The starting design is a nanobody of 122 residues, set against a mostly helical patch of the transcription antitermination protein NusB from Laribacter. Every structure here is predicted, and every verdict on binding is computed from those structures rather than measured.

The nanobody's sequence: QVQLVETGGGLVQAGGSLRLSCAASGNISSFLLVGWYRQAPGKQRELVAAIQGFGITNYADSVQGRFTISRDNAKNAVYLQMNSLTPEDTAVYFCNAKVPRPSSWGGSADYWGQGTQVTVSS

The target's sequence: MKTPRRRAREFAVQGIYQWQLNALTPATIEKNLRDNEQFAKADEALFRTLLYGVLNDPVRIESAIASHFERAPEDVSPVERAVLLMAAFELTQQAETPLAVIINEAIEIAKTFGGAEGHRFVNGVLDKYAAEVRPEEFEAVRSHRRNKRPAADKPVATDKPAAAE

Computed backbone of the complex, before any changes:
Amino acid sequence: MKTPRRRAREFAVQGIYQWQLNALTPATIEKNLRDNEQFAKADEALFRTLLYGVLNDPVRIESAIASHFERAPEDVSPVERAVLLMAAFELTQQAETPLAVIINEAIEIAKTFGGAEGHRFVNGVLDKYAAEVRPEEFEAVRSHRRNKRPAADKPVATDKPAAAE
Amino acid sequence: QVQLVETGGGLVQAGGSLRLSCAASGNISSFLLVGWYRQAPGKQRELVAAIQGFGITNYADSVQGRFTISRDNAKNAVYLQMNSLTPEDTAVYFCNAKVPRPSSWGGSADYWGQGTQVTVSS
Repeated sequence: MKTPRRRAREFAVQGIYQWQLNALTPATIEKNLRDNEQFAKADEALFRTLLYGVLNDPVRIESAIASHFERAPEDVSPVERAVLLMAAFELTQQAETPLAVIINEAIEIAKTFGGAEGHRFVNGVLDKYAAEVRPEEFEAVRSHRRNKRPAADKPVATDKPAAAE
Repeated sequence: QVQLVETGGGLVQAGGSLRLSCAASGNISSFLLVGWYRQAPGKQRELVAAIQGFGITNYADSVQGRFTISRDNAKNAVYLQMNSLTPEDTAVYFCNAKVPRPSSWGGSADYWGQGTQVTVSS
């Protein structure tokens, strides 16, 4: 079952896609998305933060991540681009949202709406950008993964974070 | 500079079926929208069907339930399956693609195919 925050992200990605298609204002995009019966189940504050935050300056956000594309920008699908813009905004502007949550949400949305390989592309770009903009948090996540090696520690290690988004 | 080529038009009896294909020079997974338009003699060009991301398709009221648009990324093509054809479906059918502009500031550029004639005889 989708959480209100997952729904908010999905609607934000759809709104960024519509902006690519028609260059509609954020207010018009929001009005159109509210016609969807499932919109009432979304976290509205998060949706507005993501949609309006990205569309305030989408060119700046894309410029910040474009060096991490291992494709020409014109070969990036519109769904992948929308997911990347949203997640890049979150990584720099939503400090309270854990890095792992941001990347996991982006990957899952790319799996749901993107092509078969799109989530790998999204993951690769966001790993590099997260390391750039949240270096301490990125290293902490990497250190946690290294410390969970399958050696002699495995029988007693039950270290499971309880974070949720 | 996307090129679009329509195939599959022709003459068909009323009640028959045709499948139109739109082949693209660019990668269709990078397009924002692919649509089929038609223009009958003496009439304006009208949208018939469109497909975009998120599973969204749109159809003109006059073709709803009879026509189906689909996308095959592996073949880099979009199809229009036209069933239960009537003489009123007689037109030149055009493929249209909306593609992100290279310096992306929102909005899209349109590309059009040359069109394929569909003629439905009574």

Residues are numbered sequentially along each chain, without an antibody numbering scheme. In the binder's CDR1, Leu32 lies against the target's Tyr17, Gln20, Leu21 and Pro78 and hydrogen-bonds to Tyr17 through its backbone, while its neighbour Leu33 rests on Leu21. In CDR2, Gln52 leans on the target's Tyr17 and hydrogen-bonds to Gln18, the binder's Gly53 makes a backbone hydrogen bond to Tyr17, and its Phe54 sits among the target's Val13, Gln14, Tyr17, Val79 and Phe113.

In CDR3, Lys98 meets the target's Leu21, and Trp105 the target's Val59. The binder's Gly107 hydrogen-bonds backbone to backbone with the target's Trp19 and Gln20, and the adjacent Ser108 bonds to the backbone of Leu21. This design is our first reference, the one a variant must beat to be carried forward.

What is the predicted binding outcome of changing the binder's Ser104 to Asp? A reduction. This CDR3 serine only grazes the target's Val59, Glu62 and Arg81, and the aspartate holds no lasting contact, perhaps because Glu62 repels its negative charge. The binder's Trp105 gains contacts with the target's Glu62, Arg81 and Leu85, but its Lys98 leaves Leu21 and its Gly107 loses the backbone pairing. We keep the serine.

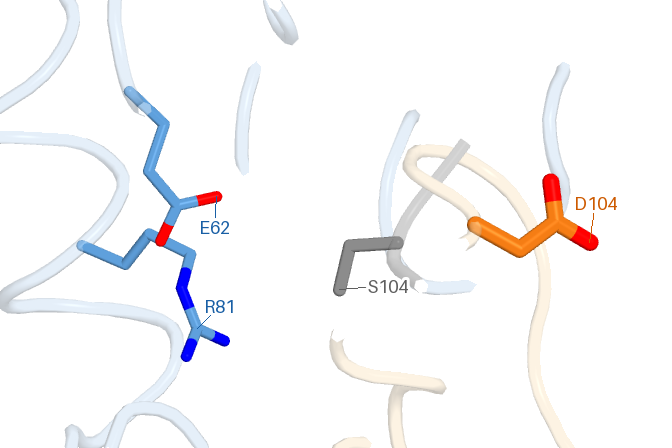
Ser104 to Asp near the target's Glu62 and Arg81, with the old side chain in gray, the new one in orange and target residues in blue. Throughout, dashed lines are the polar contacts of just the one model drawn; a bond that most other predictions lack is treated as absent in the text.

If Gly107 to Asn were adopted in CDR3, would it be worth keeping? No, predicted binding declines with it. The glycine's hydrogen bonds to the target's Trp19 and Gln20 vanish, the asparagine finds no stable partner, and the binder's Ser108 loses its bond to Leu21. So close an approach of two backbones probably leaves little room for a side chain. The binder's Trp105 again picks up contacts without making good the loss, and the reference stands.

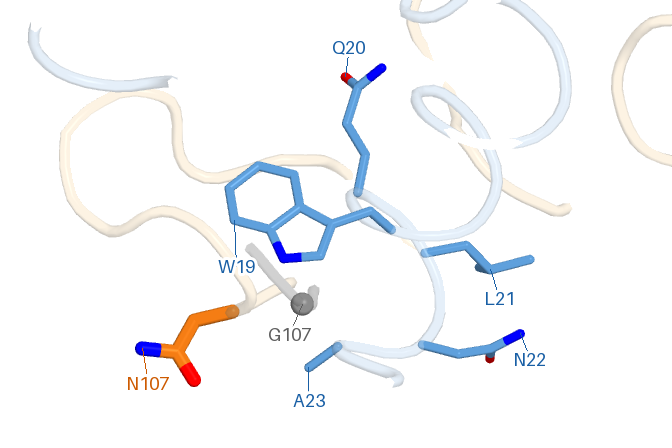
Gly107 to Asn beside the target's Trp19, Gln20, Leu21, Asn22 and Ala23.

Does changing Phe54 to Pro in CDR2 give a variant that outperforms the reference? No, it is predicted to underperform by a wide margin. The phenylalanine ring occupies a largely hydrophobic site that includes the target's Val13, Tyr17, Val79 and Phe113. The variant cannot be placed reliably on the target, so we can only infer that proline is too short to fill the site, or distorts the loop. Phe54 stays.

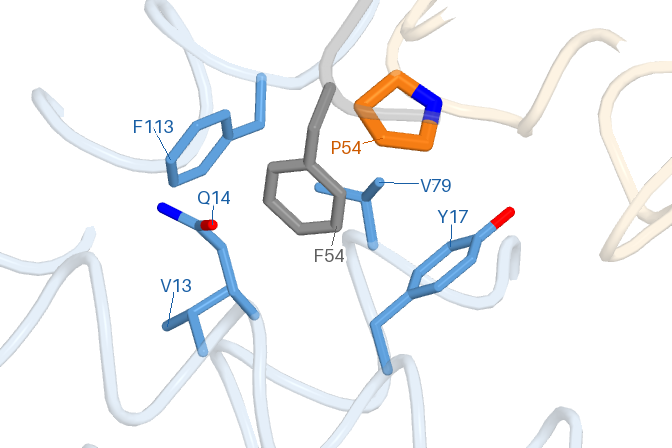
Phe54 to Pro among the target's Val13, Gln14, Tyr17, Val79 and Phe113.

Do the binder substitutions Phe54 to Tyr and Gly107 to His together favour binding or disfavour it? They strongly disfavour it in the prediction, which yields no trustworthy placement. Tyrosine brings a hydroxyl to the hydrophobic site near the target's Val79 and Phe113, while histidine adds bulk where glycine pairs with the target's backbone. Either could be responsible, and we keep neither.

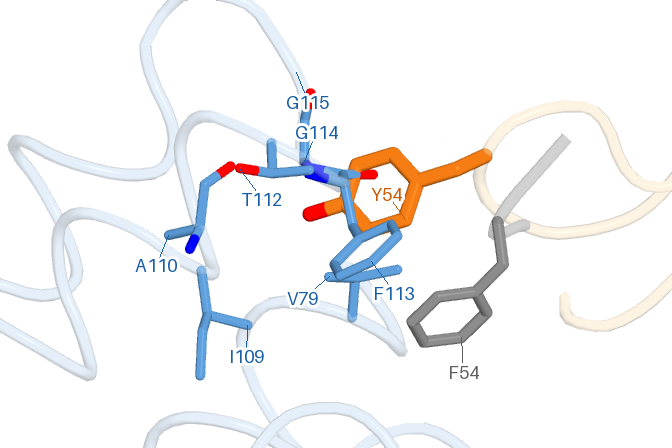
Phe54 to Tyr, with the variant laid onto the earlier design's pose, near target residues including Val79, Ile109 and Phe113.

Which word fits binding after Ser108 to Leu in CDR3, stronger or weaker? Weaker, and predicted to be much weaker. Serine hydrogen-bonds to the backbone of the target's Leu21, something leucine's larger, nonpolar side chain cannot do. Loss of that bond or crowding may explain the result, though there is no dependable model of the complex to inspect. The reference is unchanged.

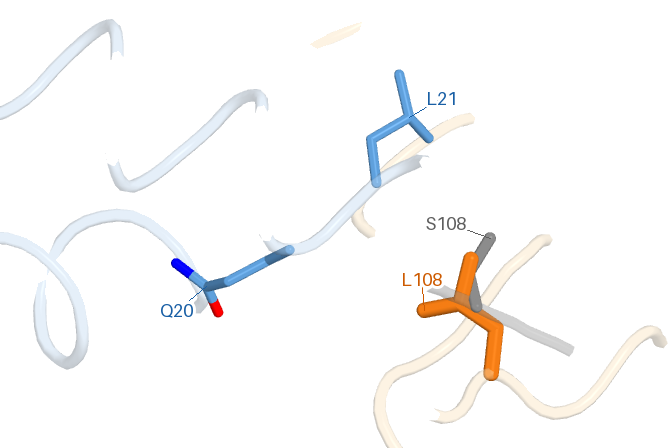
Ser108 to Leu beside the target's Gln20 and Leu21.

Does Ser104 to Gly in CDR3 leave binding unchanged? No, predicted binding goes up. Serine brushes the target's Val59, Glu62 and Arg81, and glycine just as lightly brushes Trp19, Pro58, Val59 and Glu62, so the contacts do not explain the gain. Since aspartate does harm here, the loop may prefer a small, uncharged, flexible residue. The Gly104 variant becomes the reference.

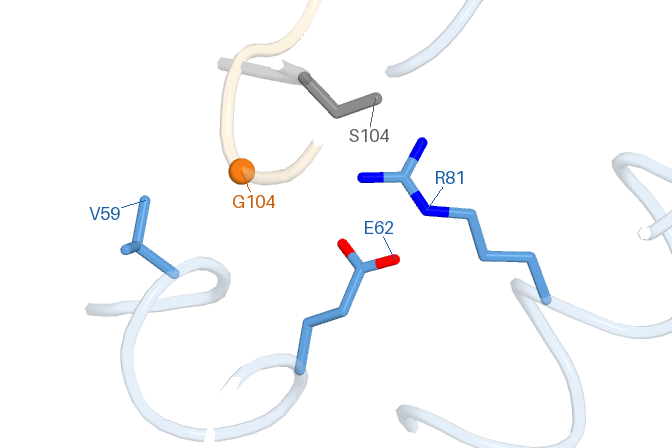
Ser104 to Gly near the target's Val59, Glu62 and Arg81.

What comes of combining Gln52 to Glu in CDR2 with Ser103 to Gly in CDR3? A reduction in computed binding. Glutamate still leans on the target's Tyr17 but loses the hydrogen bond to Gln18, plausibly because it lacks glutamine's amide donor. The binder's Leu33 also parts from the target's Leu21. Gly103 skims the target's Val59 and Glu62, where serine had no lasting contact. The lost bond makes glutamate the likelier cause, but the trial does not isolate it, and the pair is dropped.

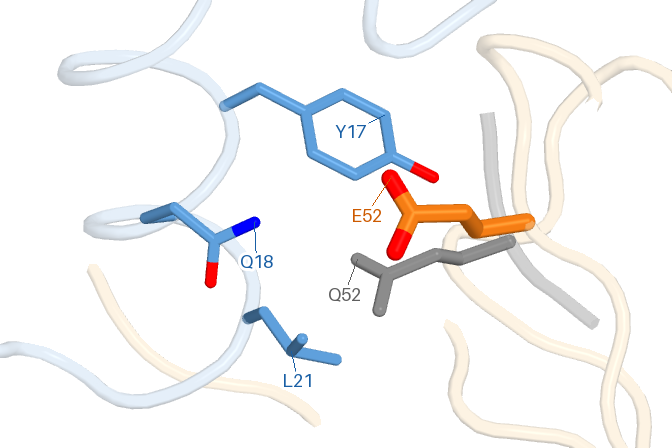
Gln52 to Glu beside the target's Tyr17, Gln18 and Leu21.

If Ser103 to Gly and Trp105 to Arg were adopted together in CDR3, would they be worth keeping? Yes, modelled binding improves with them. Gly103 again skims the target's Val59 and Glu62. In this reference Trp105 has only a faint contact with the target's Trp19, and arginine has the same. A charged side chain may suit such a lightly engaged position better than a large aromatic one, and glycine may ease the loop, but we cannot divide the credit. Both enter the reference.

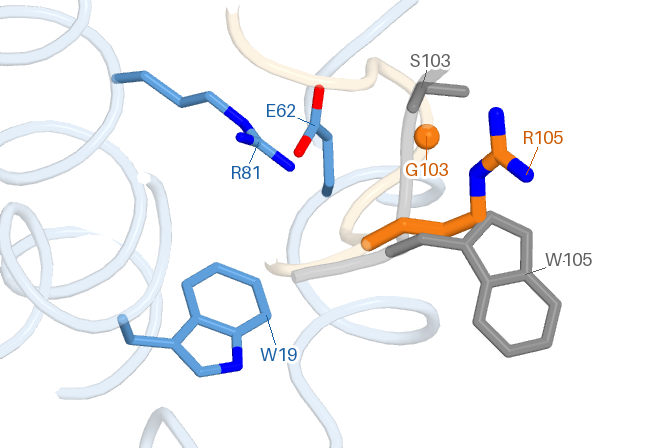
Trp105 to Arg and Ser103 to Gly near the target's Trp19, Glu62 and Arg81.

Does the variant with Leu33 to Gln in CDR1 outperform the reference? Yes, it is predicted to bind better. Leucine rests against the target's Leu21, whereas glutamine hardly reaches it, and the binder's Ser108 now settles against Leu21. Giving up a hydrophobic contact would ordinarily cost something, so perhaps the change lets CDR3 seat more closely. Gln33 is carried forward.

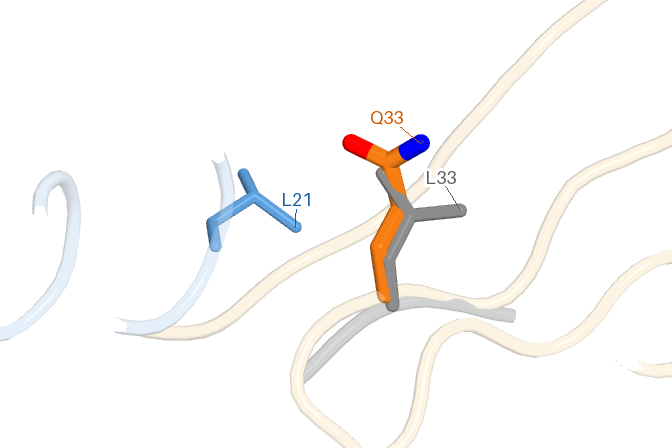
Leu33 to Gln beside the target's Leu21.

Does Leu32 to Ala, next door in CDR1, favour binding or disfavour it? It favours it, by the prediction. Alanine keeps the backbone hydrogen bond to the target's Tyr17 and the contact with Leu21, but gives up leucine's packing against Tyr17, Gln20 and Pro78. The binder's Pro100 now meets Gln20, and its Ser108 leaves Leu21 to bond with the backbone of Gln20. The smaller side chain seems to allow CDR3 a different fit, and Ala32 joins the reference.

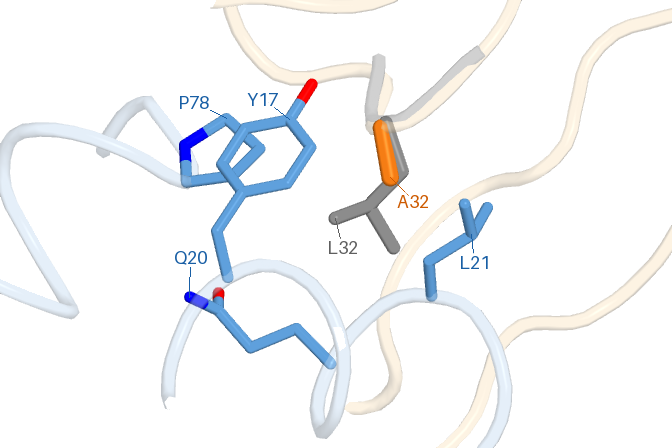
Leu32 to Ala among the target's Tyr17, Gln20, Leu21 and Pro78.

With Gln52 to Trp in CDR2 and Gly106 to Val in CDR3, is binding stronger or weaker? Far weaker, as computed. Tryptophan spreads over the target's Tyr17, Gln18, Leu21 and Leu24 but forfeits the hydrogen bond to Gln18. Valine presses on the target's Trp19 and Ala23, which glycine only brushes. Meanwhile the binder's Ala32 and Lys98 lose Leu21, and its Phe54 loses Val13. The added bulk appears to displace existing contacts, though we cannot say which substitution costs more. Neither is kept.

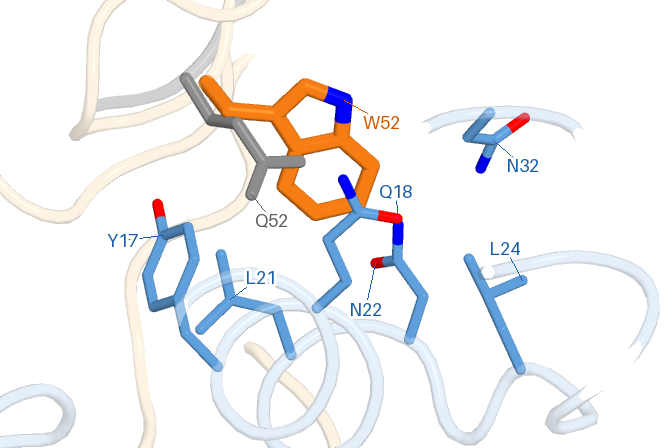
Gln52 to Trp, with the old binder laid onto the new pose, near target residues including Tyr17, Gln18, Leu21 and Leu24.

Does Arg105 to Met in CDR3 leave binding unchanged? Yes, the prediction is about the same. Arginine grazes the target's Trp19 and Arg81, and methionine grazes Trp19 alone. A positive charge therefore seems unnecessary here, but with nothing gained, Arg105 stays.

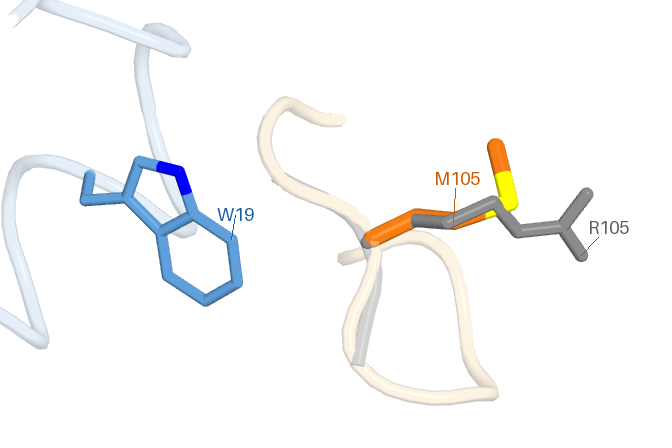
Arg105 to Met beside the target's Trp19.

What is the outcome of Pro102 to Ser in the same loop? No meaningful shift in predicted binding. Both residues make only glancing contact with the target's Pro73 and Arg81, and the loop apparently does not depend on proline's rigidity at this point. The reference keeps Pro102.

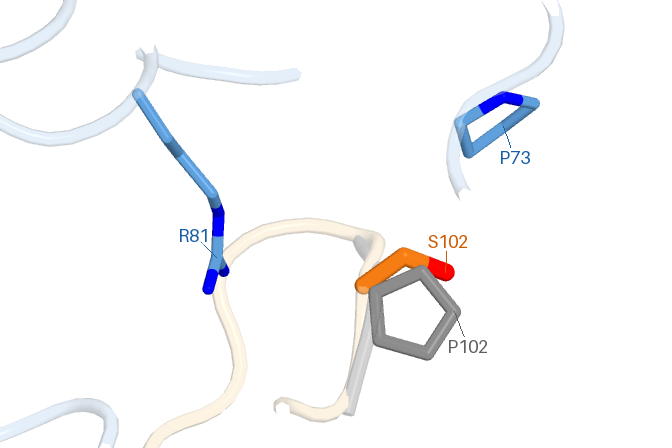
Pro102 to Ser near the target's Pro73 and Arg81.

Would Asn27 to Gly in CDR1, together with Phe54 to Leu in CDR2, be worth keeping? No, predicted binding declines sharply, and the binder finds no reliable position. Asn27 has only a marginal contact with the target's Asp75, whereas Phe54 fills the hydrophobic site. Leucine is hydrophobic too, but lacks the broad, flat ring. Suspicion falls on that substitution, given the other trials at position 54, although the glycine may contribute. Both are discarded.

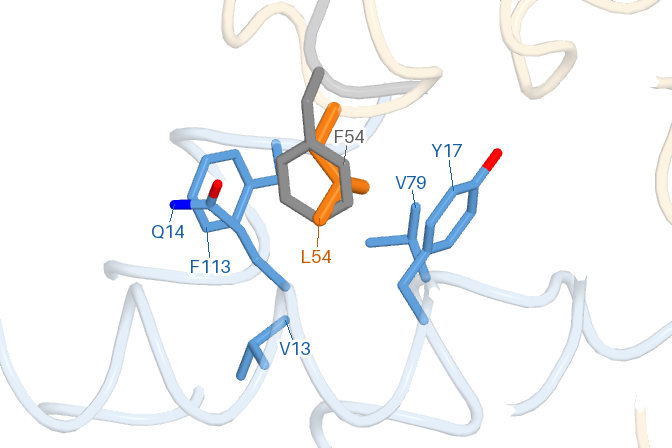
Phe54 to Leu among the target's Val13, Gln14, Tyr17, Val79 and Phe113.

Does the variant with Pro102 to Ile in CDR3 outperform the reference? No, they are predicted to perform alike. Isoleucine sits against the target's Pro73, which the binder's proline only skims, yet the firmer contact brings no evident benefit. This looks like a tolerant edge of the interface, and Pro102 remains.

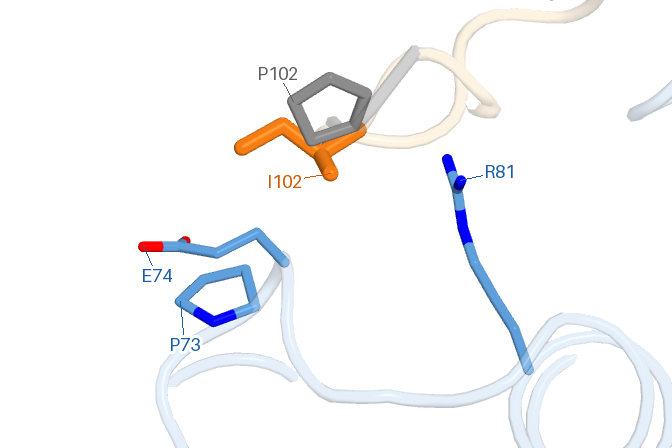
Pro102 to Ile near the target's Pro73, Glu74 and Arg81.

Do Ala32 to Leu in CDR1 and Pro100 to Leu in CDR3 together favour binding or disfavour it? Neither, it seems from the prediction. Leu32 recovers its packing against the target's Tyr17, Gln20 and Pro78, and Leu100 reaches the target's Arg81 as well as Gln20. The binder's Arg105 gains a backbone hydrogen bond to Trp19, its Ser108 switches from Gln20 back to Leu21, and its Gly104 loses a backbone bond to Glu62. Since alanine alone beats leucine at position 32, Leu100 may be offsetting a cost, but it is not tested separately. The reference stands.

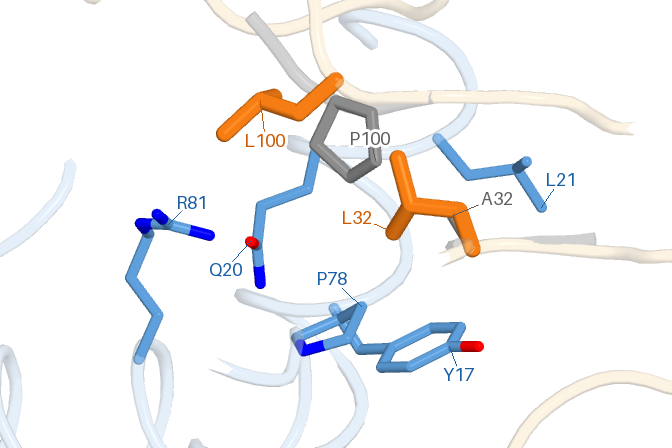
Ala32 to Leu and Pro100 to Leu among the target's Tyr17, Gln20, Leu21, Pro78 and Arg81.

The best design overall thus carries Leu32 to Ala, Leu33 to Gln, Ser103 to Gly, Ser104 to Gly and Trp105 to Arg. It is predicted to bind far better than the starting design, and its interface is modelled with confidence.

Its sequence: QVQLVETGGGLVQAGGSLRLSCAASGNISSFAQVGWYRQAPGKQRELVAAIQGFGITNYADSVQGRFTISRDNAKNAVYLQMNSLTPEDTAVYFCNAKVPRPGGRGGSADYWGQGTQVTVSS

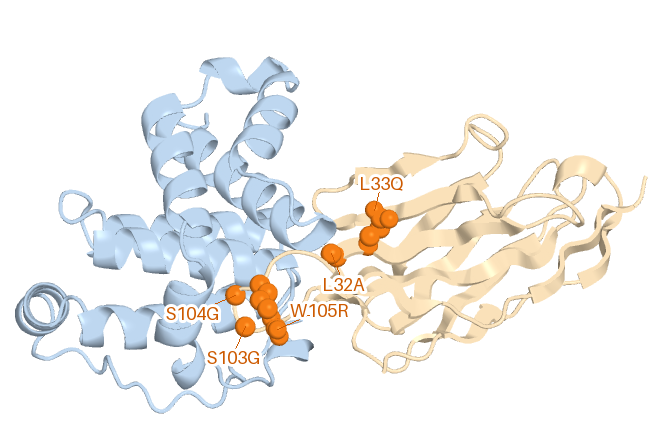
The whole final complex, with the target in pale blue, the binder in pale orange and the side chains that differ from the start as orange spheres.

So what does this target want from a binder? In CDR2, the predictions favour phenylalanine at position 54, in the site formed by the target's Val13, Gln14, Tyr17, Val79 and Phe113, and glutamine at 52 to hydrogen-bond with the target's Gln18. In CDR3, they favour glycine at 107 and a small hydrogen-bonding serine at 108, which together hold the target's backbone around Trp19 and Gln20. The backbones of binder residues 32 and 53 bond to the target's Tyr17, and those of 101 and 104 to its Arg81 and Glu62 respectively.

Around that core, the predictions favour a small alanine at binder position 32, a polar glutamine at 33 and glycine at 104, with Gly103 and Arg105 helping as a pair. Position 105 also accepts methionine, and 102 accepts serine or isoleucine. They argue against aspartate at 104, a side chain at 107, leucine at 108 and the replacements tried at 54. Less certainly, because those substitutions come in pairs, they also argue against a negative charge or bulk at 52 and bulk at 106. On this surface, extra packing is not predicted to make up for lost hydrogen bonds at the core.